**A nanobody against a STAS domain: residue changes at a proline-rich loop**

The most distinctive feature of this site is a phenylalanine held out on a loop among prolines, where a binder can close around its ring. The target is a STAS domain-containing protein from Actinomycetota, and the binder is a nanobody. Every structure described here is a model, and each verdict rests on predicted interface scores, not on measured affinities.

The target chain reads: MNVIESAIGGVPLVVVEGDLDYSSKQEARDAVGEIFQGPFPPTSLLFDLTDCTFLDSGGLGVLLYALAQLPDHGWLGIIGASAGTNRVLTYTGFLDHERVRFFSSRSDAAATLAREKKLLQTRDRERMK

The starting nanobody reads: QVQLQESGGGLVQAGGSLTLSCAVSGLTGSPDSTGWFRQAPGKEREFVAAIKASDGRTYYTDSVKGRFTISRDNAKNTVFLQMNSLKPEDTAVYYCAAQQPIPLSSSNYLFDQIYWGQGTQVTVSS

Here is the predicted structure of the unmutated complex.
Amino acid sequence: MNVIESAIGGVPLVVVEGDLDYSSKQEARDAVGEIFQGPFPPTSLLFDLTDCTFLDSGGLGVLLYALAQLPDHGWLGIIGASAGTNRVLTYTGFLDHERVRFFSSRSDAAATLAREKKLLQTRDRERMK
Amino acid sequence: QVQLQESGGGLVQAGGSLTLSCAVSGLTGSPDSTGWFRQAPGKEREFVAAIKASDGRTYYTDSVKGRFTISRDNAKNTVFLQMNSLKPEDTAVYYCAAQQPIPLSSSNYLFDQIYWGQGTQVTVSS
Repeated sequence: MNVIESAIGGVPLVVVEGDLDYSSKQEARDAVGEIFQGPFPPTSLLFDLTDCTFLDSGGLGVLLYALAQLPDHGWLGIIGASAGTNRVLTYTGFLDHERVRFFSSRSDAAATLAREKKLLQTRDRERMK
Repeated sequence: QVQLQESGGGLVQAGGSLTLSCAVSGLTGSPDSTGWFRQAPGKEREFVAAIKASDGRTYYTDSVKGRFTISRDNAKNTVFLQMNSLKPEDTAVYYCAAQQPIPLSSSNYLFDQIYWGQGTQVTVSS
């Protein structure tokens, strides 16, 4: 398993390549912990699971750990997933959580966040009158 | 309107001290984190120090540890950076930064907005 850190639309991005499972979970959990131990911890986090090949209950535990590190009203975004991985997320009800967001791709995530930020800027300009 | 107003910059001899302050106004509530970044000519802006509102924990970049101290005013919207044992390498424009979560328009989802001051020049002569 390989974990790569990046960002989309100002939201930190954790890229998972390979299995996210009981045997690999500690590396992923450590990466998440380091993100939240910094001086400007985020209120939202993205996981790109497009190249995640397998997800079990140990790997789901990492996603739940990440969700628990976020503040109230913070959110966790999931980008992509294989059919098998998506089935696990759906069966467990993880994607039904109100603080969990799903994006079909990095492009979908980027476009959605950009649109939402543009709406905020418009709202703020109108409220200043 | 969110405003970050830095003050306290200036010219100082090596080994000297300065105190920077940053007054944050126009925010709804306290920012989650407030801190200082600096930018020397020809270099990228770099992190210097920060303090978290939730628990008061402080963070410092390695090159300033033991020399710089960040603290918060009892008024809660002013942050100070005490800079001691200043070196020529500390010469930079110092920027205050505040992180505030903002709800997105169509949901209760938060977005981390970072607000920046206009900067204050610190010059340390040898």

Residues are numbered sequentially along each chain, not by an antibody scheme. The phenylalanine is the target's F40, in the loop G38 to T43. Beside this loop lie a second one, P71 to G74, the strand residues W75 and R101, and a helix presenting E116, L119, L120 and R123. In the starting model, the binder's S33, F37, F47, A50 and Q99 surround F40, Y59 lies along G38 and P39, and D112 holds T43. The rest of CDR3 spans the second loop and the helix. Each step below is compared with the incumbent, the best design so far.

The first step makes three substitutions: K52R in CDR2, and Y109R and I114F in CDR3. The triple variant scores above the starting design and becomes the incumbent, with all three carried forward. The old K52 only grazes the target's loop, whereas R52 hydrogen-bonds to the backbone of G38 and lies against P39 and P41. Y109 rests on W75 and R101; R109 keeps both neighbours and adds a salt bridge to E116, despite the like charge of R101 nearby. I114 has no steady partner, while F114 meets F40. A likely reason for the gain is the added charge pairing and aromatic contact, though the three shares cannot be separated.

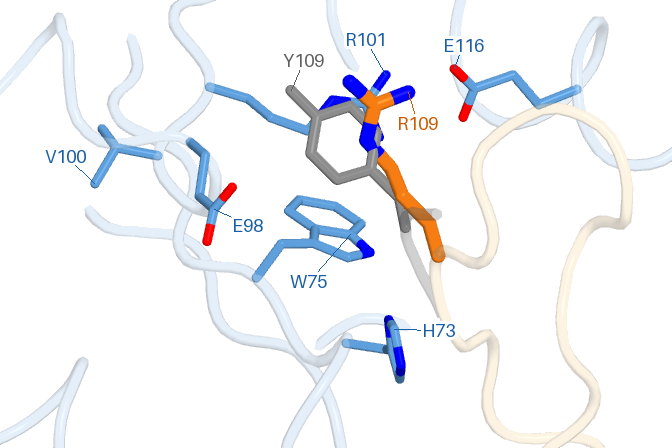
Close-up of Y109R, with the old side chain gray, the new one orange and the target's residues blue, including W75, R101 and E116. In every panel, a dashed line is a polar contact in that particular model; the text follows the consensus of the predictions, so the two can differ.

Next come S107T and F111Y, both in CDR3. Predicted binding is improved, and both substitutions join the incumbent. Neither S107 nor T107 has a steady target contact, so the visible change is at 111. F111 lies against L113, E116 and K117 of the target's helix; Y111 touches W75, E116 and L120 and hydrogen-bonds to R101 and E116. The tyrosine probably helps because it keeps an aromatic ring while adding a polar group beside charged residues.

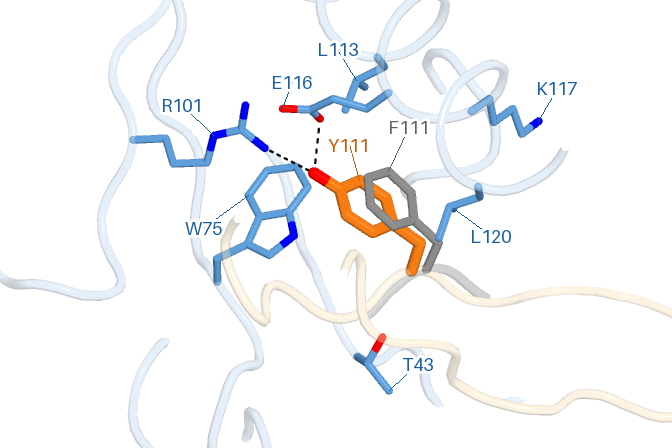
Close-up of F111Y, with the target's W75, R101, E116 and L120 among the residues drawn.

The following step replaces two CDR3 prolines, with P101S and P103L. It is expected to enhance affinity, and the incumbent now includes both. S101 gives up most of the contact P101 had with T43. L103, by contrast, lies on H73, where P103 had only grazed L120. Nearby, the backbone of N108 gains a hydrogen bond to H73, and L110 reaches P71 and G74. There are costs as well: Y111 loses W75 and its bond to R101, keeping E116, and L104 leaves E116. The gain may come from the fuller nonpolar contact around H73, but the pair was not split.

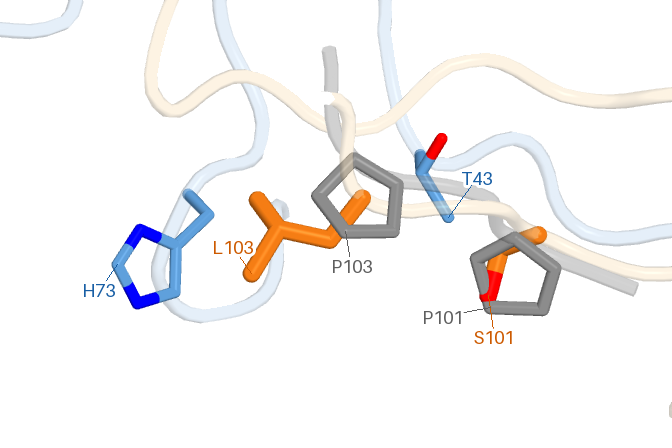
Close-up of P103L and P101S, with the target's T43 and H73.

Q99K, L104D and N108G, all in CDR3, form the next step. This variant scores below the incumbent, which stays as it was. K99 retains both of Q99's contacts, with F40 and the backbone of P41. L104 lies against L119, L120 and R123; D104 gains a salt bridge to R123 but loses L119. G108 keeps the backbone bond to H73 but has no side chain to make the second one. The loss plausibly reflects a charged residue set against leucines, with the missing N108 side chain as another candidate.

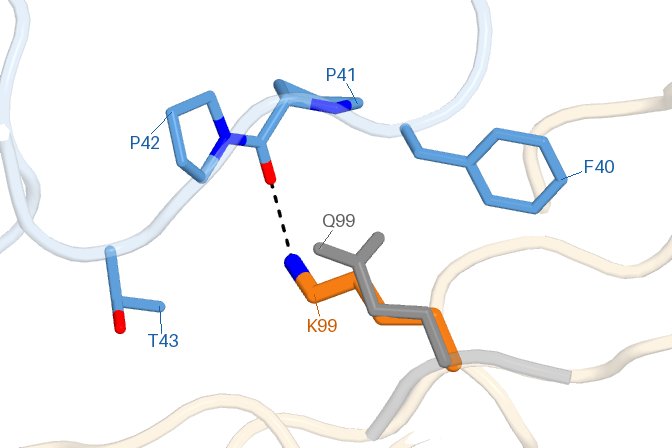
Close-up of Q99K, with the target's F40, P41, P42 and T43.

L104I and R109H are then tried together in CDR3. Predicted binding is reduced, and neither is kept. I104 still covers L119 and L120 but no longer reaches R123. H109 stays against W75 and R101, yet the salt bridge to E116 is gone. Since histidine is a weaker and less certain positive charge than arginine, the lost pairing is a reasonable explanation, though I104 may contribute.

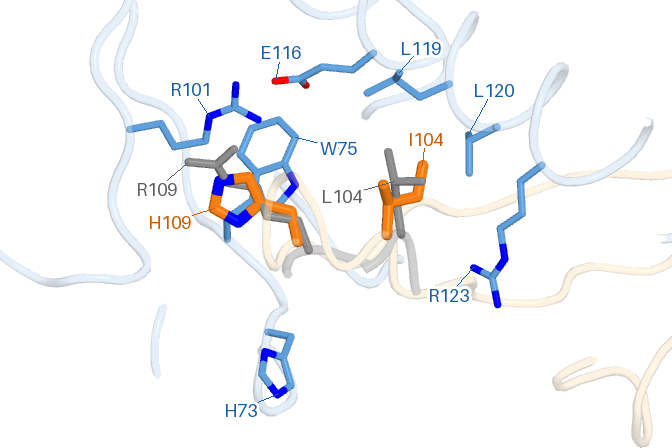
Close-up of R109H and L104I, with the target's W75, R101, E116, L119, L120 and R123 among the residues drawn.

Another CDR3 pair, Y111L and D112Y, scores far below the incumbent, so Y111 and D112 remain. L111 trades the contact and hydrogen bond with E116 for contact with L120. D112 hydrogen-bonds to both the backbone and the side chain of T43 and touches P42; Y112 bonds to the backbone of F40 instead and abandons T43. R52 also loses its bonds to the backbones of F36 and G38. The large drop fits the loss of polar partners at both positions, without showing which matters more.

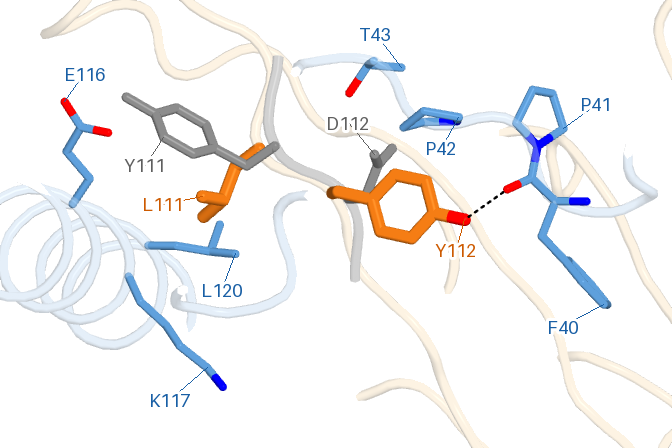
Close-up of D112Y and Y111L, with the target's F40, P42, T43, E116 and L120 among the residues drawn.

S106R and Y111V, again in CDR3, produce a predicted loss, and the incumbent is unchanged. R106 settles against L119, which S106 had only brushed. V111 gives up E116 altogether and has just a marginal contact with T43. Valine is smaller than tyrosine and cannot hydrogen-bond through its side chain, which probably outweighs the extra contact from R106.

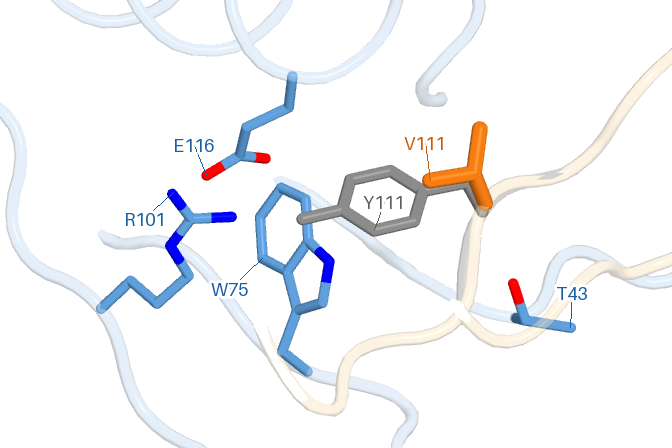
Close-up of Y111V, with the target's T43, W75, R101 and E116.

With S33G in CDR1 and S101Y in CDR3, the design scores below the incumbent and is set aside. S33 hydrogen-bonds to the backbone of P39 and touches F40; G33 has no side chain for that bond and leaves only a faint contact with the ring. Y101 does well locally, bonding to the backbone of P41 and lying on T43. Even so, R52 loses P39 and its bond to F36. The missing serine hydroxyl is the simplest explanation, although Y101 may have disturbed the loop.

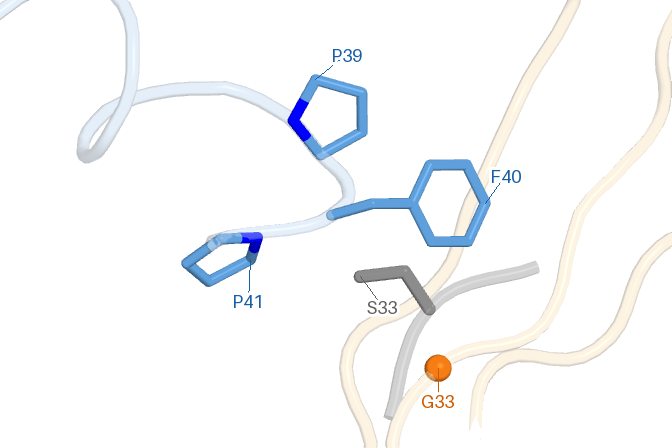
Close-up of S33G, with the target's P39, F40 and P41.

S33W in CDR1 is next paired with N108L in CDR3. The result falls far below the incumbent, which keeps S33 and N108. The model gives no reliable placement for this variant, so its new contacts cannot be read. What is at stake is clear from the incumbent: S33's bond to P39 and contact with F40, and N108's two hydrogen bonds to H73. Tryptophan may simply be too bulky where serine sits close to the loop, but that remains a guess.

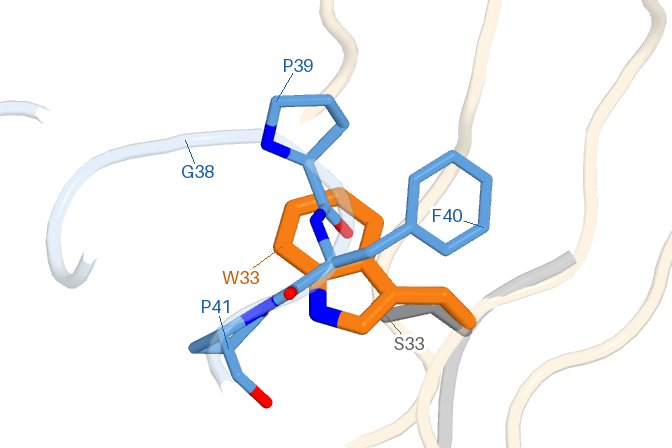
Close-up of S33W laid onto the earlier design's pose, with the target's G38, P39, F40 and P41.

A50L in CDR2 joins L110A and D112T in CDR3. Together they bring a large predicted loss, and none is adopted. L50 touches P39 as well as F40, but S33 and Q99 both lose F40. A110 keeps its backbone bonds to H73 and W75 while giving up T43, P71 and G74. T112 preserves both bonds to T43 but not the contact with P42. The shrunken side chain at 110 is a likely contributor, since alanine covers much less nonpolar surface than leucine.

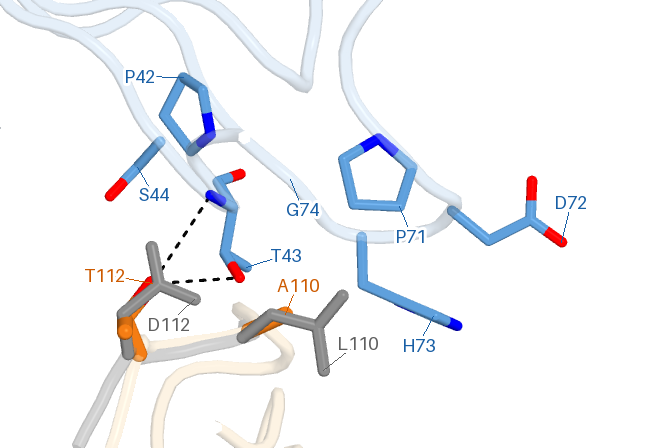
Close-up of L110A and D112T, with the target's P42, T43, P71, H73 and G74 among the residues drawn.

Y59V in CDR2 is combined with L103V and S106N in CDR3. Its score lies far below that of the incumbent, which is retained. Y59 hydrogen-bonds to the backbones of Q37 and G38 and covers Q37, G38 and P39; V59 keeps only P39. V103 still meets H73, and N106 grazes L119 just as S106 did. Elsewhere, R52 loses F36 and P41, and R109 loses its salt bridge. Valine's lack of a polar group at 59 is the clearest local deficit.

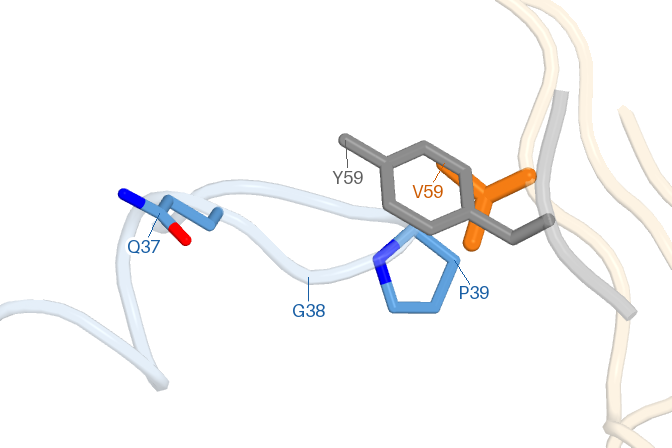
Close-up of Y59V, with the target's Q37, G38 and P39.

R109G and Y111G strip two neighbouring CDR3 side chains. This variant is predicted to bind far worse, and the incumbent carries on. No dependable pose emerges for it. In the incumbent, R109 pairs with E116 and lies against W75 and R101, while Y111 bonds to E116. Glycine can replace none of these side-chain contacts, which probably accounts for the fall.

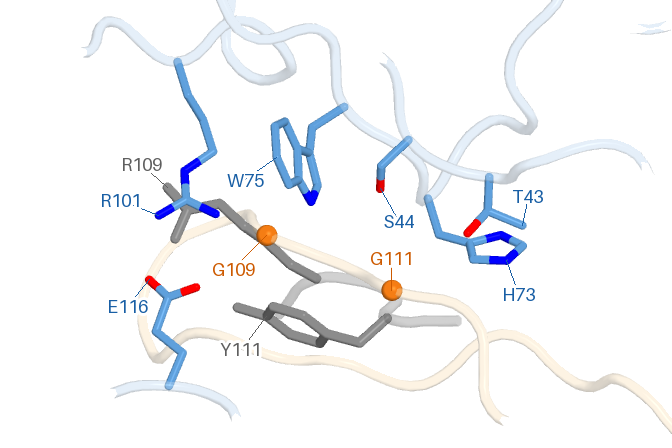
Close-up of R109G and Y111G, with the target's W75, R101 and E116 among the residues drawn.

Y59T in CDR2 and R109L in CDR3 are tested together, and they score below the incumbent, which remains in place. T59 touches P39 but loses Q37, G38 and both hydrogen bonds. L109 still lies on W75 and R101, without the salt bridge to E116. Both S33 and R52 also lose their bonds to the loop backbone. An uncharged leucine cannot pair with E116, and this probably adds to what is lost at 59.

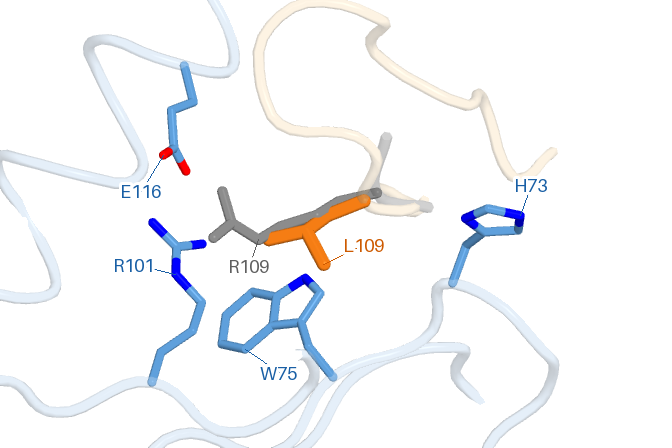
Close-up of R109L, with the target's H73, W75, R101 and E116.

T34I in CDR1, A50S in CDR2 and S101T in CDR3 make up the next variant. It scores far below the incumbent, and all three are dropped. The changed positions offer little explanation: I34 grazes F40 as T34 did, S50 still touches F40, and T101 gains contact with T43. The visible damage is next door, where S33 loses its bond to P39 and R52 its bonds to F36 and G38. The contacts do not show which substitution is responsible.

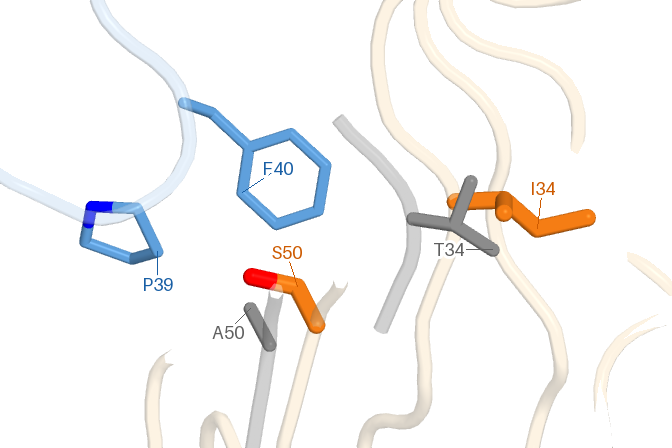
Close-up of A50S and T34I, with the target's P39 and F40.

R52M in CDR2 and S105D in CDR3 follow. Affinity is expected to be reduced, and R52 and S105 stay. M52 retains P41 but loses P39 and the bonds to the backbones of F36 and G38. Y59 loses its hydrogen bonds as well. D105 has no steady partner, where S105 had brushed R123. Methionine's side chain lacks arginine's hydrogen-bonding capacity, a plausible reason for the decline.

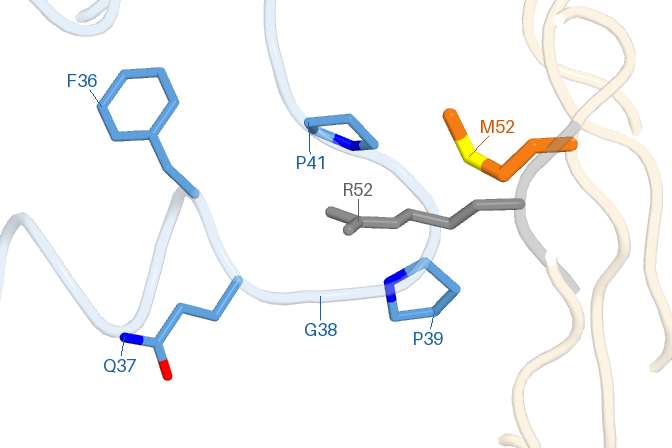
Close-up of R52M, with the target's F36, Q37, G38, P39 and P41.

R57Q in CDR2 and L110I in CDR3 also score far below the incumbent, and neither is accepted. Q57 loses a marginal contact with Q37. I110 still meets T43, P71, H73 and G74, and bonds to H73, but its backbone bond to W75 disappears. R52 meanwhile loses P39 and both of its hydrogen bonds. Isoleucine's different shape may fit this position less well, yet the contacts at 110 alone hardly explain so large a drop.

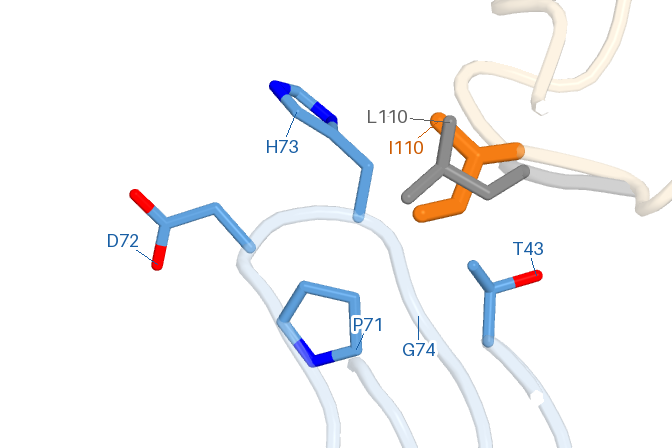
Close-up of L110I, with the target's T43, P71, D72, H73 and G74.

The best design overall is therefore the incumbent set by P101S and P103L. It also carries K52R, Y109R, I114F, S107T and F111Y, and it scores far above the starting design.

The final nanobody reads: QVQLQESGGGLVQAGGSLTLSCAVSGLTGSPDSTGWFRQAPGKEREFVAAIRASDGRTYYTDSVKGRFTISRDNAKNTVFLQMNSLKPEDTAVYYCAAQQSILLSSTNRLYDQFYWGQGTQVTVSS

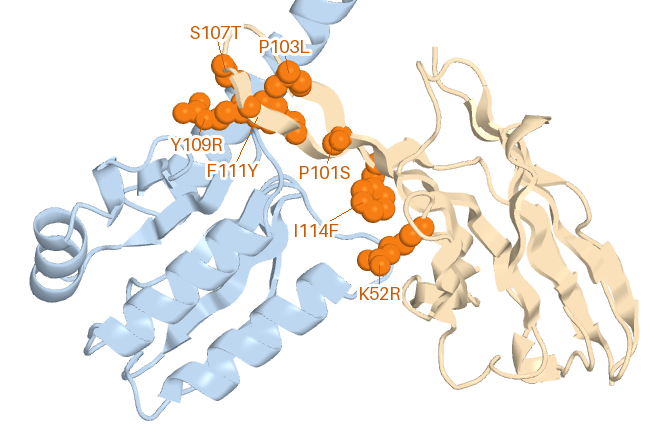
The whole final complex, with the target pale blue, the binder pale orange and the side chains that differ from the start shown as orange spheres.

This target presents a loop to be gripped and a helix to be paired with, and the predictions favor a binder that does both. Around F40, they favor small residues at 33 and 50: serine at 33, for its bond to P39, and alanine at 50, though both replacements at 50 were tested alongside other changes. F114 adds an aromatic contact to F40. Along the same loop, R52 and Y59 suit the exposed backbone of F36, Q37 and G38; replacements that cannot keep those hydrogen bonds fare worse in every combination tried. D112 is favored for holding T43.

Towards the second loop and the helix, leucine is favored at 110 and 104, where nonpolar surface is on offer, and L103 and N108 both engage H73. Position 109 calls for a positive charge to pair with E116, even with R101 close by, and position 111 for a tyrosine that can bond to E116. What to avoid is cutting these side chains back to glycine, swapping polar anchors for purely nonpolar ones, or placing a charge against L119 and L120. Because nearly every step combined substitutions, these are preferences of the whole pattern, not proven effects of single residues. A new contact at one position also did not guarantee a better score when the grip on the F40 loop loosened elsewhere.